# Reading a nanobody interface, change by change

The target is a stress-response A/B barrel domain-containing protein from Rhodobacterales.

Target sequence: MIRHCVMLDVPSAAIKDLEVALRDLETLTRTLPGISGFVAGPNRDFEDKTPGYSYGFTLDAKDAAALQSYADDPAHQAIGRRLVALCPKGGDGILVYDLETAN

Starting nanobody, numbered sequentially along its chain: QVQLQESGGGLVQAGGSLRLSCTTSGFTDDTIALSWFRQAPGEEREFVGAINLETGKLYYADSVKGRFTISRDNAKNTFYLQMNSLKTEDTAVYYCAAIKPLPGVFSSTQYWGQGTQVTVSS

Computed backbone of the complex, before any changes:
């Protein structure tokens, strides 16, 4: 299993619009084979390690092929464009971790 | 290719106003956002405000909300930052930037202007 983790550098003024885009993304992921476990929320940064990355989401892909199909999905790419536009640094303000996990 | 040029910087007293201009060339239908950043000496670039070109929505950093206003004139390919009630902490080089998406998840190119100096004296 691969846990896809995304952190976004988004100003506080744009959080409401980010939440709308992430709700649309969650809805989309329910239709994608091998994709599950979508969660999103604010970064509390309790240890002061990730300044600027105010919000994030995670999801689980069954394998690398499922993650690639998610990455190539046109509806996902359209939502991804909305996320890039909400980040003042564009794609440079988006941090992605893909964790390989036992499952 | 998008090119950006800032102008309108200068010296102003605290409490004063200044309007920055960013002239864009090569502006295309696939540019999705325009933004202002600023950088004081020894600091990282700080977000000031942005417009999402696909929705027309405006976003401001909390430190400038209510004092700064973003606007644009599409006929002149010009993007503005109106700065009112200026404070000494607003002293910085101000940059305009544009975001163009690239193929791929979260891929984009960011274009930057050369910057314009704003100095607010007490």
């Amino acid at each position: 299993m691969i846990r896809h983790c995304v952190m976004l550098d988004v100003p506080s003024a744009a959080i409401k619009d980010l939440e709308v885009a992430l709700r649309d993304l969650e809805t989309l992921t329910r239709t994608l084979p091998g994709i599950s476990g979508f969660v999103a929320g604010p970064n509390r940064d309790f240890e002061d390690k990730t300044p600027g990355y105010s919000y994030g989401f995670t999801l689980d892909a069954k394998d690398a092929a499922a993650l690639q199909s998610y990455a190539d999905d046109p509806a996902h790419q359209a939502i991804g464009r909305r996320l890039v536009a909400l980040c003042p640094k564009g794609g440079d303000g988006i941090l992605v971790y893909d964790l390989e996990t036992a499952n | 290719q998008v090119q950006l040029q800032e102008s309108g910087g200068g010296l102003v007293q605290a409490g004063g106003s200044l309007r920055l201009s960013c002239t864009t060339s090569g502006f295309t239908d696939d540019t999705i956002a325009l933004s202002w950043f600023r950088q004081a000496p020894g600091e990282e670039r700080e977000f000031v405000g942005a417009i999402n070109l696909e929705t027309g929505k405006l976003y401001y950093a909390d430190s400038v909300k209510g004092r700064f206003t973003i606007s644009r004139d599409n006929a002149k390919n010009t993007f503005y930052l109106q700065m009112n009630s200026l404070k000494t902490e607003d002293t910085a080089v101000y940059y305009c930037a544009a975001i163009k998406p690239l193929p791929g998840v979260f891929s984009s190119t960011q274009y930057w202007g050369q910057g314009t100096q704003v100095t607010v004296s007490s």

All structures and binding outcomes here are computed predictions, not measurements.

## The CDR2 and CDR3 loops

Do the binder changes K57N and F106Y favour or disfavour binding? They favour it in the prediction, and this mutant becomes the baseline for comparison. In CDR2, N57 replaces a salt bridge to target D17 with a hydrogen bond. In CDR3, Y106 keeps an aromatic ring against target G80, L83, V84, I94 and V96, though it loses V6. Neither change can be credited alone.

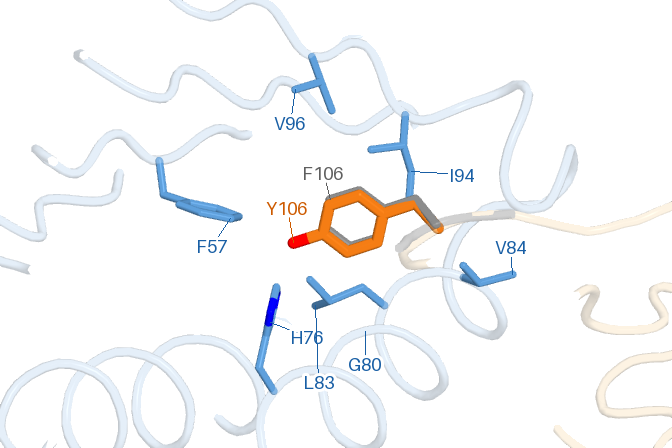
F106Y, with the old side chain gray, the new one orange, and target residues including L83, V84 and I94 blue. Each close-up shows one of several predicted models, with close polar atoms joined by dashes; the text follows the consensus of the predictions, so the two can differ.

Does a mutant with E54Y and S108Y outperform the baseline? No, it is predicted to fall far behind. Binder E54 only grazes target R81, while S108 hydrogen-bonds to the backbone of target G91. The mutant cannot be placed reliably on the target, so crowding by the rings is only a guess.

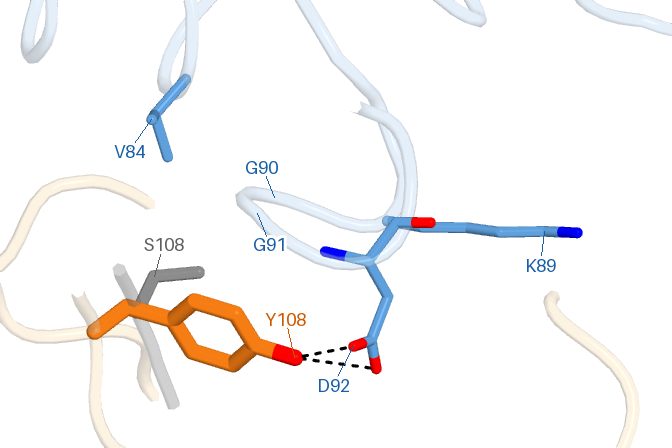
S108Y beside target V84 and K89 through D92.

What do E54Q and I99W do to binding? They greatly weaken predicted binding, again leaving no trustworthy arrangement of the complex. Binder I99 rests on target G90, where tryptophan may be too large, but the mutant also removes a negative charge near target R81.

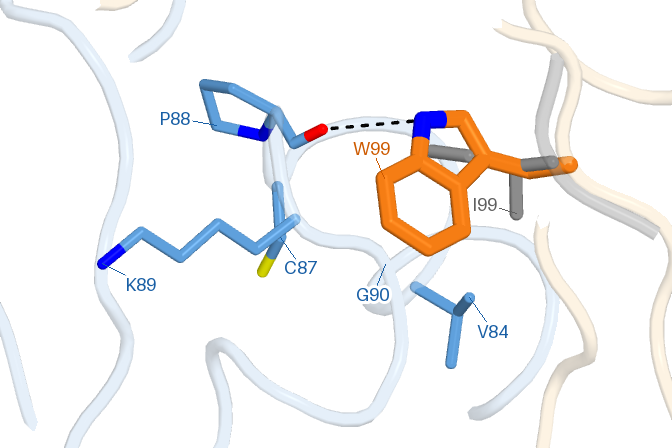
I99W beside target V84 and C87 through G90.

Do I99L and Q110D compromise binding? Yes, severely, as modelled. Binder L99 keeps target G90 and adds V84, but D110 loses glutamine's hydrogen bond to the backbone of target P88 and scarcely reaches K89. Aspartate may be too short, and its side chain cannot donate that bond. Binder I32 also leaves target R81 and V84.

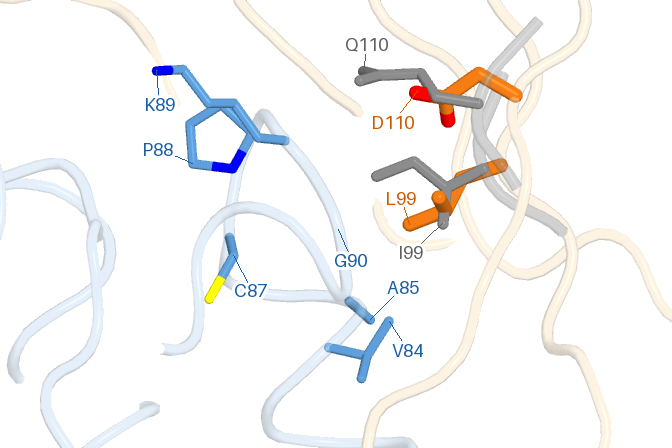
I99L and Q110D with target V84, P88, K89 and G90.

Does binding get worse or better with N57H? Most likely neither: the prediction is about level, and N57 stays. Histidine hydrogen-bonds to target D17 just as asparagine does, which suggests that either polar side chain can serve.

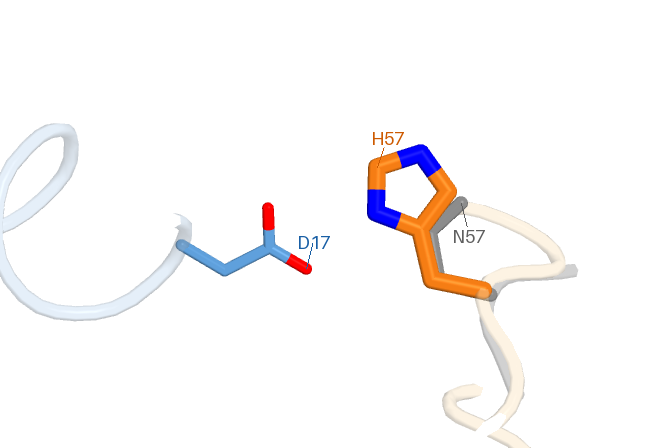
N57H next to target D17.

Is binding favoured or disfavoured by N57Y with I99L? It is strongly disfavoured in the model. Binder Y57 loses the hydrogen bond and merely brushes target A13 and D17, while L99 again adds target V84. Packing also disappears between binder Y59 and target D17, and between binder Q110 and target K89. A large ring at 57 may unsettle its neighbours, though the pair does not isolate that effect.

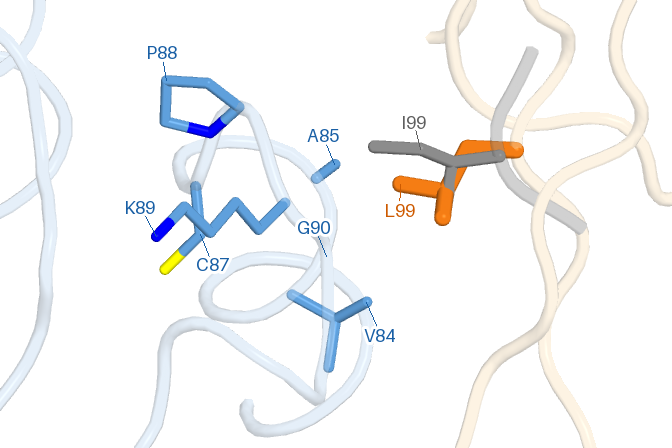
I99L with target V84, A85 and C87 through G90.

Is it fair to say that V105Y with Y106V beats the baseline? No, its computed performance is far poorer. Binder V105 lies against target A71 and H76, whereas Y105 finds no lasting partner. Binder V106 retains target G80, V84 and I94 but gives up L83 and V96, probably leaving this hydrophobic patch underfilled.

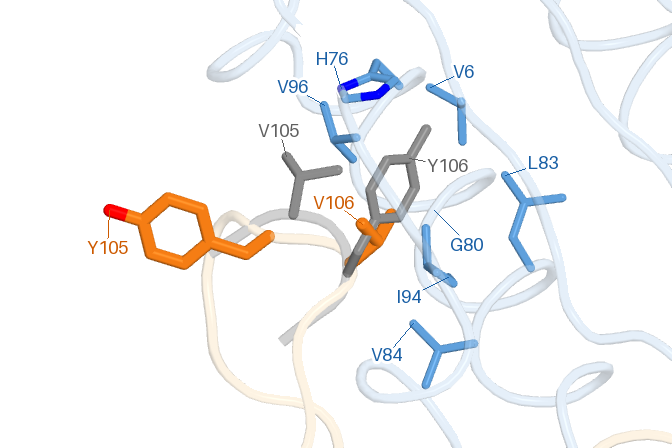
V105Y and Y106V with target H76, L83, V84, I94 and V96.

## Around the target helix bearing R81

What happens to binding with D30N and E54D? It is predicted to strengthen, and both changes enter the baseline. Binder D54 forms a salt bridge with target R81, which the longer glutamate only skimmed. Position 30 in CDR1 has no stable target contact before or after, so the bridge is the likelier cause, although it is not tested alone.

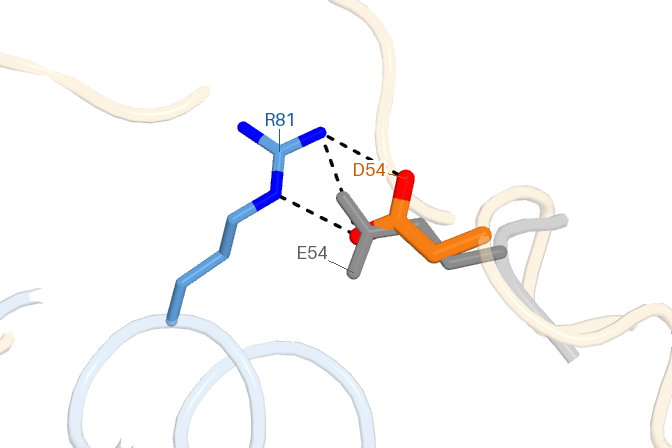
E54D next to target R81.

Does I99L with Y106F harm binding? No, modelled binding is about the same, and the baseline stands. Binder F106 covers the same hydrophobic residues but lacks the hydrogen bond that Y106 now makes to target H76. Binder L99 adds target V84, while binder I32 and Q110 lose some packing. The ring seems to matter more than its hydroxyl.

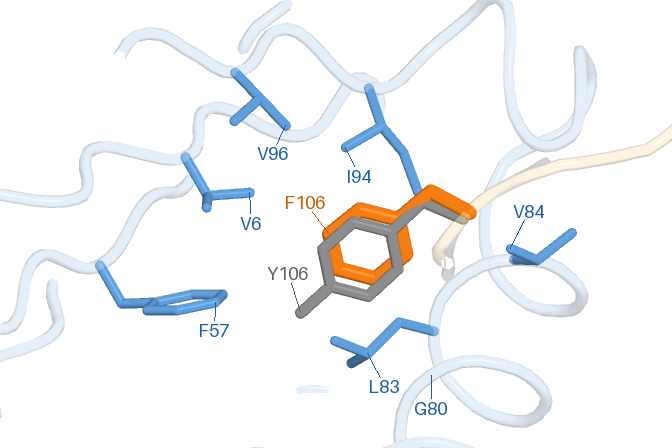
Y106F among target V6, L83, V84, I94 and V96.

Is binding worse or better with D54Q and Y106W? Much worse, according to the prediction. Neutral Q54 forfeits the salt bridge to target R81. The larger W106 reaches target F57 but loses V6, V84 and the bond to H76. Either change could account for the drop.

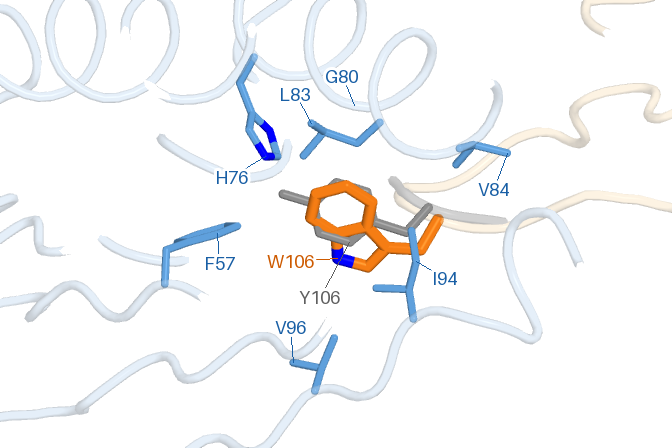
Y106W among target F57, H76, L83, V84 and I94.

Does A33D favour or disfavour binding? It heavily disfavours predicted binding. Both side chains at this CDR1 position make only glancing contact with target A85, so the contacts do not explain the result. One possibility is the cost of placing a charge where water has little access.

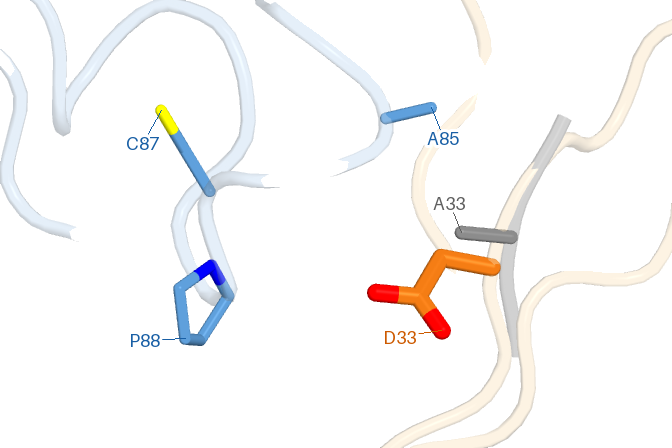
A33D near target A85, C87 and P88.

Does the P101L mutant outperform the baseline? Yes, it is expected to bind better, and it becomes the new baseline. Proline hardly reaches target R81, whereas leucine settles against both R81 and V84. Binder D29 gains a backbone hydrogen bond to target R81, although binder V105 and Q110 stop packing against target H76 and K89, respectively. The benefit could come from added packing or from freeing CDR3 of proline's constraint.

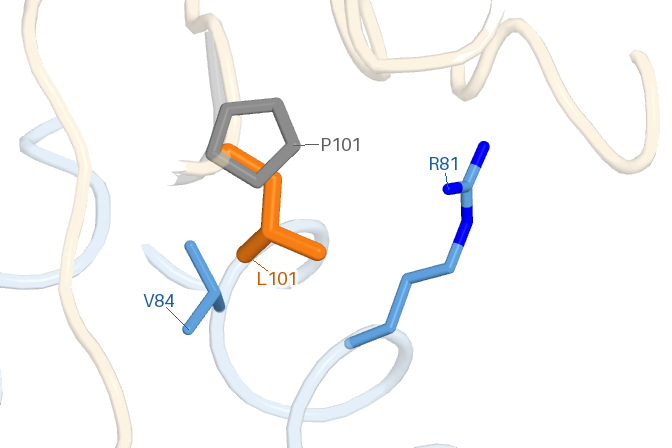
P101L beside target R81 and V84.

## The target's G90 loop and flanking helices

How do D54L and S108R affect binding? They weaken it sharply in the model. Binder L54 trades the salt bridge for packing against target R81 and A85. Binder R108 meets target V84 and hydrogen-bonds to the backbone of C87, K89 and G91, and binder S35 and F37 gain loop contacts. However, binder I32, D62 and I99 lose target R81, S12 and G90, respectively. New contacts need not repay the loss of established ones.

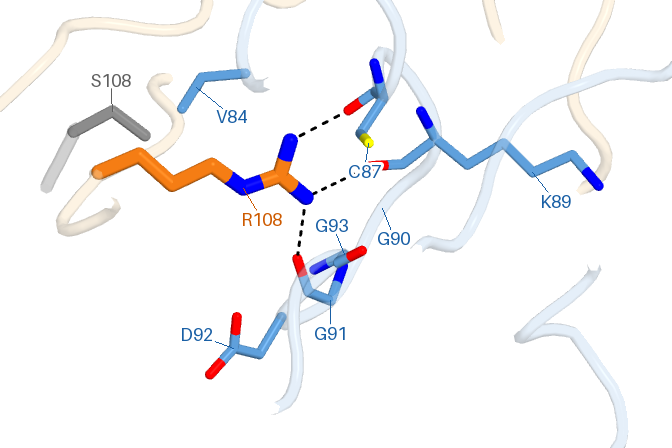
S108R with target V84, C87, K89 and G91.

Does I99L alone compromise binding? No, predicted binding holds steady, and I99 is kept. Leucine retains target G90 and adds V84 without evident benefit. This suggests that Q110D and N57Y drove the earlier losses when paired with it, although the baseline was different then.

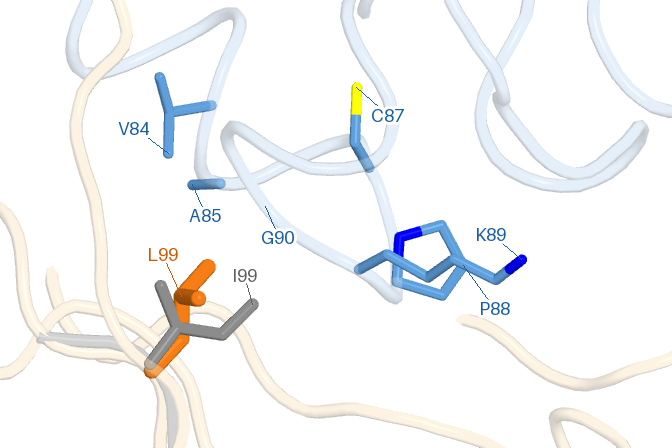
I99L near target V84, P88 and G90.

Do Y59D and V105I make binding worse or better? Worse, the prediction says. Binder Y59 spreads over target A13, A14, D17 and L86 and hydrogen-bonds to D17. Aspartate keeps only the alanine contacts and puts a negative charge near target D17, which probably repels it. Binder I105 also sits more loosely against target A71 than valine does.

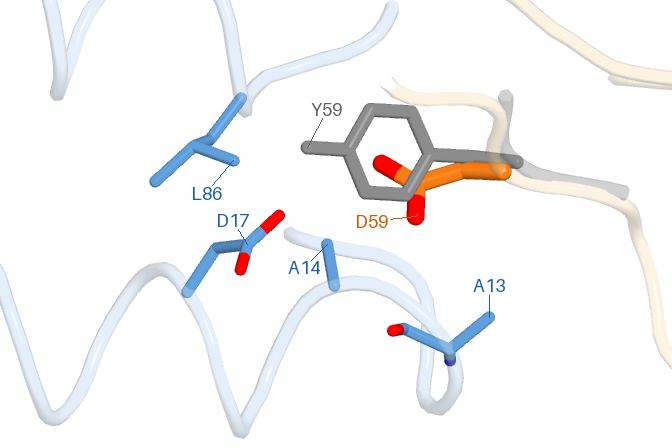
Y59D with target A13, A14, D17 and L86.

Is L101S favourable or unfavourable for binding? Neither, as computed, so L101 remains. Serine gives up target V84 and only grazes R81. Meanwhile binder V105 regains target H76, and binder Y106 loses its bond to that residue. Since serine does about as well as leucine, the earlier gain may owe more to removing proline than to hydrophobic packing.

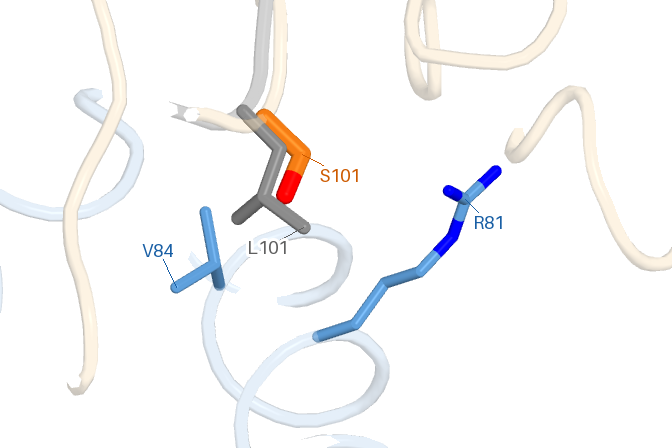
L101S beside target R81 and V84.

Would D54E with I99L outdo the baseline? No, it is predicted to underperform. Binder E54 still forms a salt bridge with target R81, and L99 adds target V84. Yet binder I32 slips off target R81 and V84, and binder Y106 loses its bond to target H76. Because I99L alone is neutral, the longer acid, by itself or with leucine, is the likely cause.

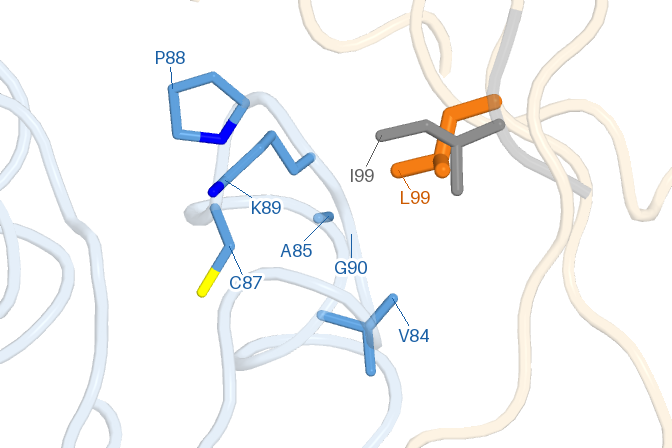
I99L alongside target V84, A85 and G90.

What do I32E and V105M do to binding? They weaken it greatly in the prediction. Binder I32 lies against target R81, V84 and A85, while glutamate keeps just a faint touch on A85. Binder M105 adds target H76 and binder Q110 regains target K89, but binder D29, D54 and Y106 lose their polar bonds to the target. A charge probably suits this nonpolar contact poorly, even near an arginine, though methionine may share the blame.

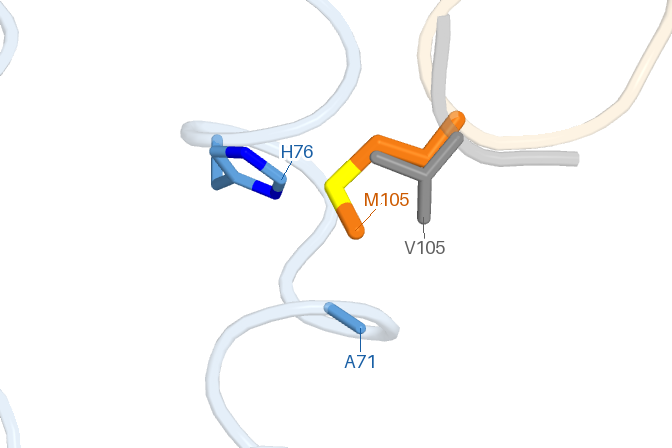
V105M beside target A71 and H76.

## The whole interface

The best design carries D30N, E54D, K57N, P101L and F106Y. It is predicted to bind far better than the start, with a confidently modelled interface.

Final sequence: QVQLQESGGGLVQAGGSLRLSCTTSGFTDNTIALSWFRQAPGEEREFVGAINLDTGNLYYADSVKGRFTISRDNAKNTFYLQMNSLKTEDTAVYYCAAIKLLPGVYSSTQYWGQGTQVTVSS

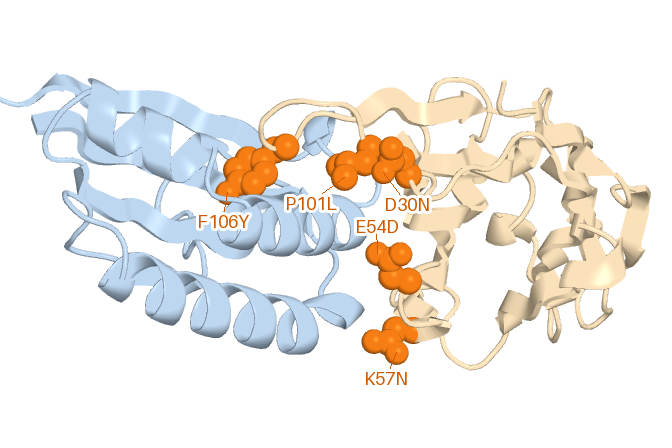
The final complex, with the target pale blue, the binder pale orange, and side chains that differ from the start as orange spheres.

The predictions favour tyrosine or phenylalanine at binder position 106, covering the target's hydrophobic patch around L83, V84, I94 and V96. Beside target R81, they favour a short acid at binder 54 and a nonpolar isoleucine at 32. Facing target D17, they favour asparagine or histidine at binder 57 and tyrosine at 59. Along the target loop from P88 to G91, binder S108 and Q110 bond to the backbone, and either isoleucine or leucine serves at 99. At binder 101, leucine or serine appears preferable to proline.

The same predictions argue against acids at binder 32, 33, 59 and 110, removing the charge at 54, bulky replacements at 57, 99, 105 and 108, and valine or tryptophan at 106. Of these cautions, only A33D rests on a single change; the others are inferred from paired changes and are less certain.